# A nanobody against the helical face of an ECF sigma factor

The target was an RNA polymerase sigma-70 factor of the ECF subfamily, from Spirosoma: MNLALSDEETIRNLLPNQPNQCFETLYNRYVNKVYQRCLYMTKDSEKAQDFTHDIFMKAFDKLDAFQERSNFSTWLNTIAHNYCSDQLRLAKRINTMPLDENHERSLSDSREANLQEETLQIFQRALAELSLKEQTLLRLKYEQGMSIDEIANIYKLKTSAVKMRLKRSREKLQQLCKAEYMN

The starting binder was a nanobody (VHH): EVQLVESGGGVVQPGRSLRLSCAASGFTFSEALMHWVRQAPGKGLEWIGNIASNGFTMYNPSLKSLVTISRDDSTNTLYLQMNSLRAEDTAIYYCARAFGPGPPYLSGLHYWGKGTLVTVSS

Backbone model:
Amino acid sequence: MNLALSDEETIRNLLPNQPNQCFETLYNRYVNKVYQRCLYMTKDSEKAQDFTHDIFMKAFDKLDAFQERSNFSTWLNTIAHNYCSDQLRLAKRINTMPLDENHERSLSDSREANLQEETLQIFQRALAELSLKEQTLLRLKYEQGMSIDEIANIYKLKTSAVKMRLKRSREKLQQLCKAEYMN
Amino acid sequence: EVQLVESGGGVVQPGRSLRLSCAASGFTFSEALMHWVRQAPGKGLEWIGNIASNGFTMYNPSLKSLVTISRDDSTNTLYLQMNSLRAEDTAIYYCARAFGPGPPYLSGLHYWGKGTLVTVSS
């Protein structure tokens, strides 16, 4: 085994029989780059760590489907991009007020990417202002897709109480996003 | 013949600091992704954090202000610095070599130490 193996050689040589060593090697190579991208996107070191962790979990879940149609670093960046797109859809699903929704219709790809980053940053800042209980509740419902009944069982609450807490949490988040939009 | 040996546990008073060590052998420590995990009495495993070969650390968000993970590749030693200890920090503390970015107890085959007991009581 060569310590200077390319990413693609590392995957070909290790993934079939030594998948743990493959994952360790690729994580060590890329964790700082992925973290810095996530830190740029979120402006929050705790969220950047969460994003980095999720991106690597998704990438390693999909690694056996990597077919070398591009180099690994480009493929990993696609995973990271898709993860960020999913977080933007989460923000829309919770019905946050994205900054200047429909404000710029005909944008270039680079301007659209900047708008997505700005929207994500506003959403993440607003979410961080909610209590941990509020944040967790919204993530269980809108990120993890739990039903109201499942959440009620976990919290030992009536379904009506869960619905009311979700409504209040969404409304608070929307108000925080709207306030940042007006600034 | 992977070996991970934790040390530095014992009885400490609340509010004090403690540094745990993990001596590693049987693998190339400088290339390994290393973790700290703890288990309080009657509770499940709780991931504390990890440190990559390049020194990049990630922490459990609930613990990040209380702990610091470091490594000394020249002595093959992993460290856990804990500050402002509380009674709920009483646990067996394990170092682990795990190959994924997440908590090592959520994935397959990994290497674990025997643990060192930390008791926080007055």

The site was a helical surface spanning target Asn20 to Phe60, with aromatic side chains set among polar ones. The nanobody's CDR1 loop met target Glu24, Tyr27 and Asn28, CDR2 reached from Asn28 across to Gln49 and His53, and CDR3 lay between Asn20 and Phe60. Numbering is sequential along each chain and follows no antibody scheme.

Nothing was measured in a laboratory: every structure and outcome was computed. Each round mutated the current lead, the best design up to that point.

## The loops around target Glu24 and Asn28

Round 1 changed binder leucine 33 to histidine, and the variant was predicted to bind far more weakly. In CDR1, Leu33 had rested against target Glu24 and Tyr27, with a backbone hydrogen bond to Glu24. The variant could not be placed reliably, but a rigid, polar ring plausibly fitted this space less well than leucine.

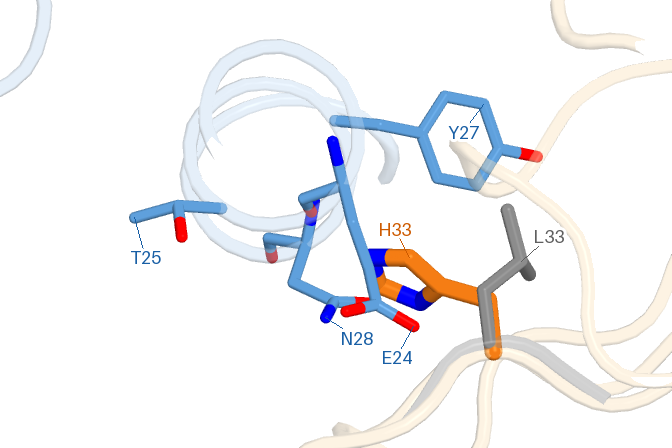
Leucine 33 to histidine, laid onto the earlier pose, with the old side chain gray, the new one orange and target Glu24, Tyr27 and Asn28 blue. These views use one predicted model apiece and draw its polar contacts as dashes; a bond that most other predictions lack is treated as absent in the text.

In round 2, alanine 52 to tryptophan in CDR2 came out far behind in the prediction. The alanine had only grazed target Tyr27, Asn28 and Val31. No dependable pose emerged, and the likely inference was that there was room for a methyl group but not an indole.

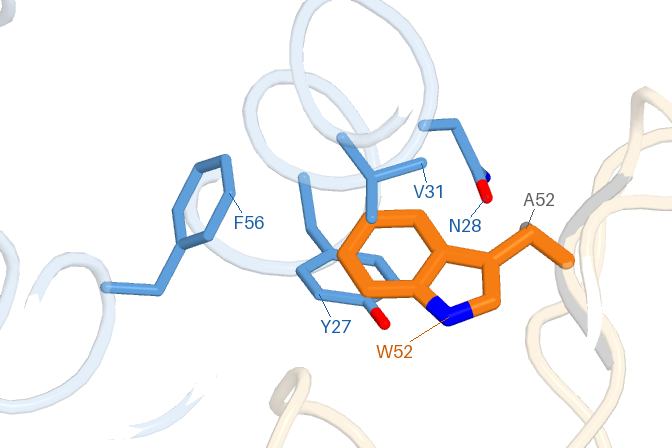
Alanine 52 to tryptophan, laid onto the earlier pose, with target Tyr27, Asn28, Val31 and Phe56.

Serine 53 to arginine, in round 3, was predicted to be deleterious. This CDR2 serine had held target Asn28 through both backbone and side-chain hydrogen bonds. Arginine's placement was uncertain, though its long side chain was probably a poor substitute for a hydroxyl bonding at close range.

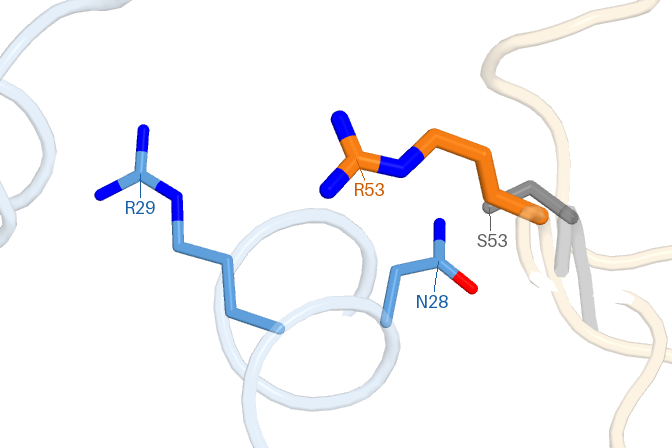
Serine 53 to arginine, with target Asn28 and Arg29.

Round 4 took arginine 97 to tyrosine in CDR3, and the design underperformed badly in silico. Arg97 had formed a salt bridge with target Glu24. Neutral tyrosine could not pair charges in this way, which may explain why no convincing complex formed.

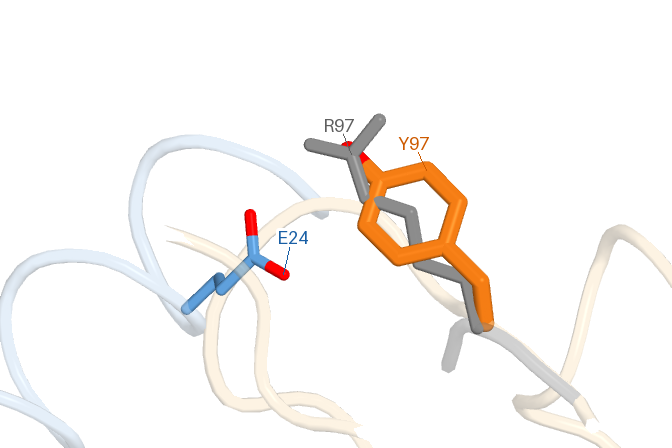
Arginine 97 to tyrosine, laid onto the earlier pose, with target Glu24.

## The surface from target Asn20 to His53

Round 5 combined methionine 58 to lysine, alanine 98 to arginine and proline 103 to tyrosine, a set predicted to be severely damaging. Met58 in CDR2 had lain against target Gln49 and His53, while in CDR3 Ala98 had brushed Glu24 and Pro103 had brushed His53. Added charge or bulk could have been responsible, but the pose was unresolved and no mutation could be singled out.

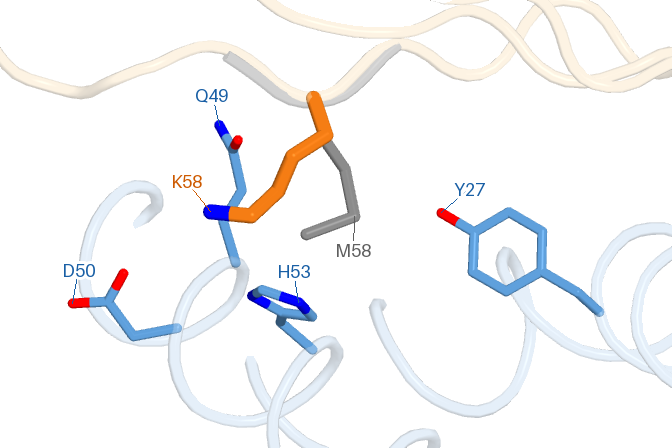
Methionine 58 to lysine, laid onto the earlier pose, with target Tyr27, Gln49, Asp50 and His53.

With arginine 97 to lysine and phenylalanine 99 to methionine, the round 6 design was predicted to bind much more weakly. Both original CDR3 residues had engaged target Glu24, and Phe99 had also met Asn20. No trustworthy pose remained. Because the pair preserved charge and hydrophobicity, side-chain shape seemed to matter at one or both positions.

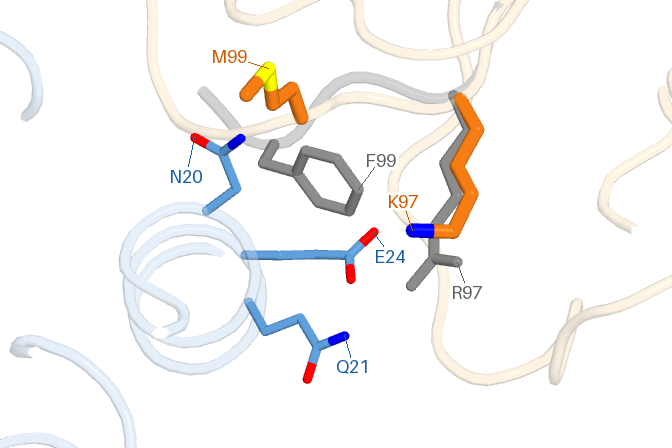
Arginine 97 to lysine and phenylalanine 99 to methionine, laid onto the earlier pose, with target Asn20, Gln21 and Glu24.

Round 7 paired leucine 33 to phenylalanine with glycine 102 to phenylalanine, and fell far behind in the prediction. Binder Leu33 had sat against target Glu24 and Tyr27, and Gly102 in CDR3 had made a backbone hydrogen bond to His53. Either ring might have crowded the interface, but the model was too uncertain to show this.

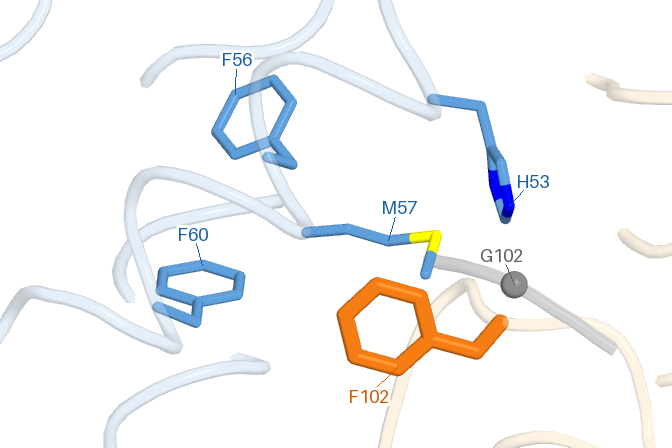
Glycine 102 to phenylalanine, with target His53, Phe56, Met57 and Phe60.

Alanine 52 to histidine, in round 8, was predicted to be strongly deleterious. The alanine's light contact with target Tyr27, Asn28 and Val31 gave way to an ill-defined complex. Histidine is smaller and more polar than tryptophan yet fared similarly, suggesting that space was the limit here.

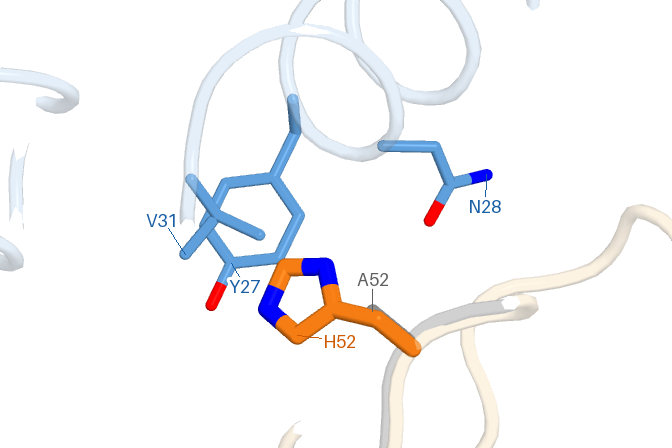
Alanine 52 to histidine, laid onto the earlier pose, with target Tyr27, Asn28 and Val31.

Round 9 changed phenylalanine 99 to aspartate, which underperformed in silico. The ring had leaned on target Asn20 and Glu24. The variant had no reliable pose, but aspartate presumably offered less surface and repelled Glu24. The starting design remained the current lead.

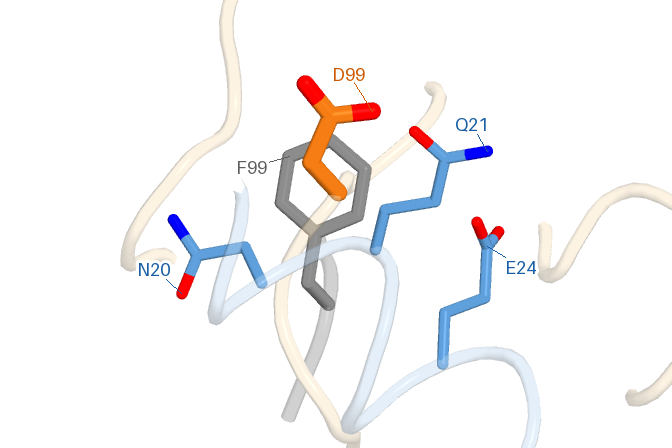
Phenylalanine 99 to aspartate, with target Asn20, Gln21 and Glu24.

## The rim of the interface

In round 10, asparagine 54 to serine in CDR2 was predicted to be beneficial, and it entered the current lead. The asparagine had skimmed target Asn28, whereas serine made no persistent contact with the target. The contacts did not explain the gain.

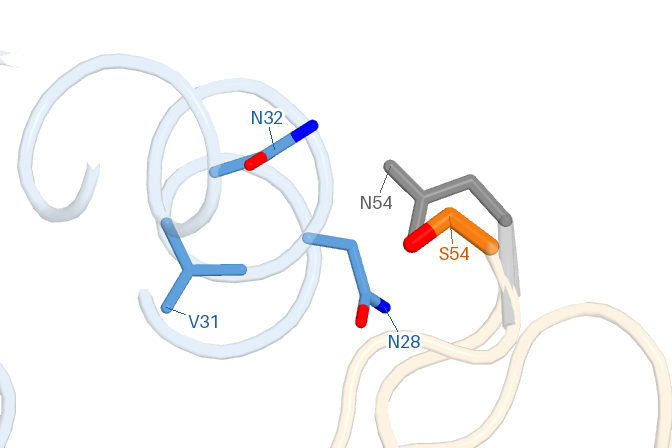
Asparagine 54 to serine, with target Asn28, Val31 and Asn32.

Round 11 brought proline 104 to arginine and histidine 110 to serine, and the design came out ahead in the prediction. Where Pro104 in CDR3 had lacked a steady partner, arginine formed salt bridges with target Asp50 and Asp54. Binder His110 had hydrogen-bonded to target Asn20, which serine only brushed, and binder Pro101 lost contact with His53. The charge pairing plausibly outweighed these losses, although neither mutation was tested alone. Both were carried forward.

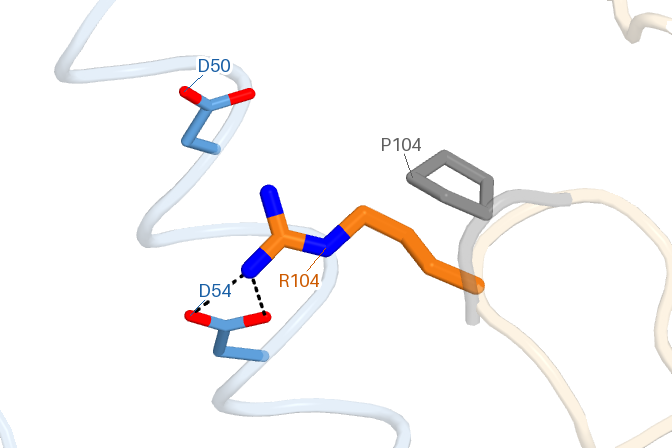
Proline 104 to arginine, with target Asp50 and Asp54.

Round 12 returned serine 54 to asparagine, and the variant was predicted to bind more weakly. Asparagine made glancing contacts with target Asn28, Val31 and Asn32 that serine lacked, but the binder's framework Lys64 lost a hydrogen bond to target Ser45. Serine stayed, now favored in two backgrounds despite touching the target less.

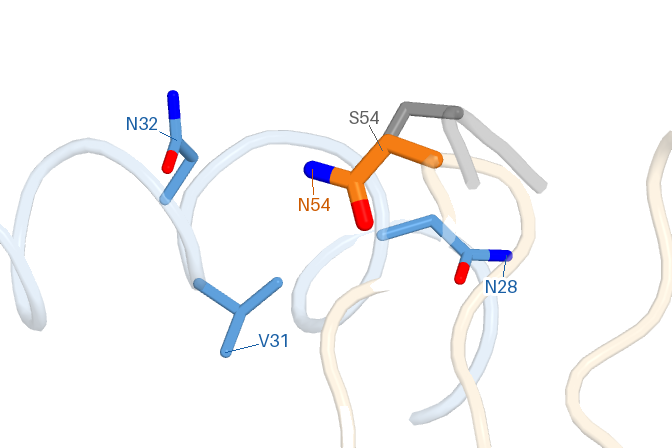
Serine 54 to asparagine, with target Asn28, Val31 and Asn32.

## The aromatic surfaces under CDR2 and CDR3

Alanine 98 to glycine, in round 13, was predicted to be advantageous and joined the current lead. Both residues made only marginal contact with target Glu24, but the pose shifted. Neighboring binder Phe99 left target Asn20 and Glu24 for Phe23, Tyr27 and Phe60. Glycine's backbone freedom may have let the ring settle among these aromatic partners.

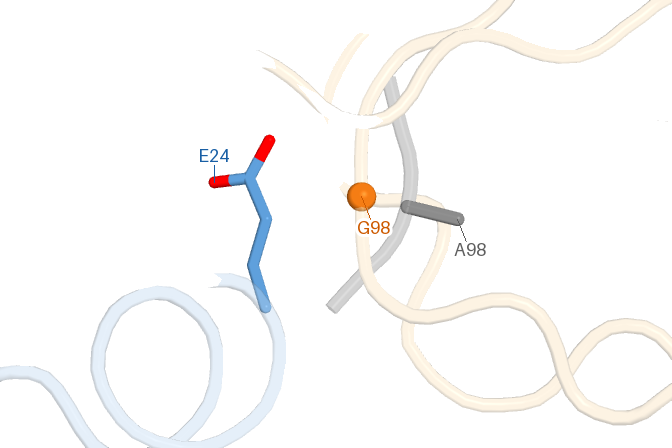
Alanine 98 to glycine, with target Glu24 and the old binder laid onto the new pose.

Round 14 combined phenylalanine 56 to asparagine with proline 103 to tyrosine, and greatly underperformed the current lead in silico. Binder Phe56 had covered target Val31, Asn32 and Tyr35, of which asparagine retained only Asn32. Tyr103 grazed target His53, where proline had made no lasting contact. The loss of hydrophobic packing in CDR2 was a plausible cause, though the tyrosine may have contributed.

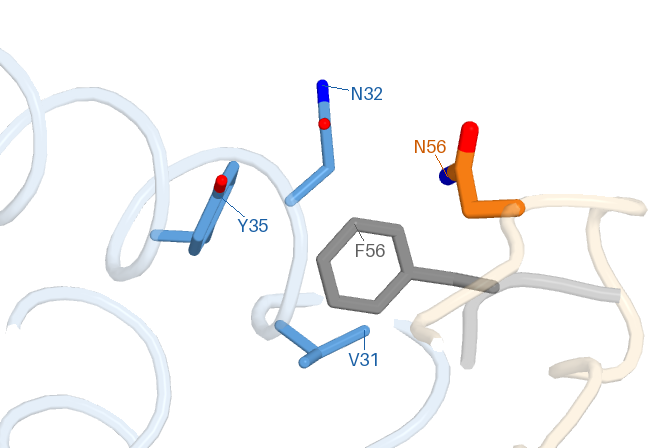
Binder phenylalanine 56 to asparagine, with target Val31, Asn32 and Tyr35.

Round 15 changed glycine 102 to phenylalanine, leucine 106 to proline and serine 107 to glycine, giving a design predicted to bind more tightly. Position 102 traded its backbone hydrogen bond to target His53 for packing against Tyr27 and His53. As the pose shifted, binder Pro103 met His53 and binder Tyr105 left target Met57.

Positions 106 and 107 had no steady target contact before or after, but may have reshaped the loop to accommodate the ring. Phe102 had also appeared in round 7, alongside Phe33 and in an earlier CDR3, so its own contribution remained uncertain. All three mutations were kept.

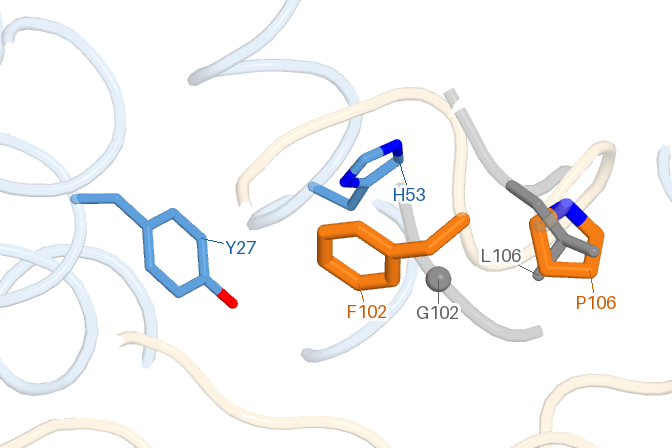
Glycine 102 to phenylalanine and leucine 106 to proline, with target Tyr27 and His53 and the old binder laid onto the new pose.

In round 16, methionine 58 to histidine, proline 103 to tyrosine and serine 110 to asparagine together came out far behind in the prediction. His58 kept methionine's contacts with target Gln49 and Thr52 and hydrogen-bonded to His53, but lost Tyr35. Tyr103 stayed against His53 and added a hydrogen bond to Asp50, while Asn110 met Asn20 more closely than serine had. These contacts did not readily explain the drop, although new polar bonds may fail to repay the cost of shedding water.

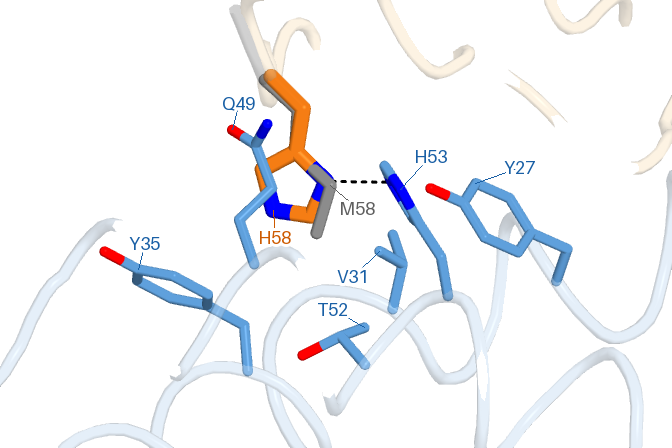
Methionine 58 to histidine, with target Tyr35, Gln49, Thr52 and His53.

## The interface as a whole

The best design overall came from round 15: EVQLVESGGGVVQPGRSLRLSCAASGFTFSEALMHWVRQAPGKGLEWIGNIASSGFTMYNPSLKSLVTISRDDSTNTLYLQMNSLRAEDTAIYYCARGFGPFPRYPGGLSYWGKGTLVTVSS

It differed from the start by Ser54, Gly98, Phe102, Arg104, Pro106, Gly107 and Ser110. It far outperformed the starting design in silico, and its interface was modelled with confidence.

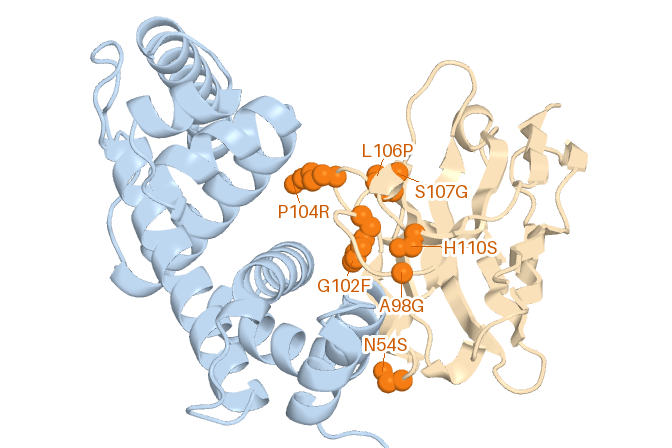
The whole final complex, with the target pale blue, the binder pale orange and side chains that differ from the start as orange spheres.

The predictions favored a binder that laid hydrophobic side chains across the helices. In the final model, Phe99 met target Phe23, Glu24, Tyr27, Phe56, Met57 and Phe60, while Leu33 and Phe102 both contacted target Tyr27. Binder Phe56 and Met58 covered the surface around target Tyr35, and Pro103 rested on His53.

The favored polar anchors were binder Arg97, paired with target Glu24, and backbone hydrogen bonds to target Glu24, Asn28 and Gln49. Framework Pro61 and Lys64 added contacts with target Glu46 and Ser45, respectively. Arg104 belonged to a favored pair of mutations, but its salt bridges were not among the final contacts. Small residues were preferred at binder positions 52, 53, 54 and 98.

The predictions disfavored bulk at binder positions 52 and 53, histidine at 33, tyrosine at 97 and aspartate at 99. Polar replacements at 56 or 58 and tyrosine at 103 also warranted caution, although they were tested only alongside other mutations.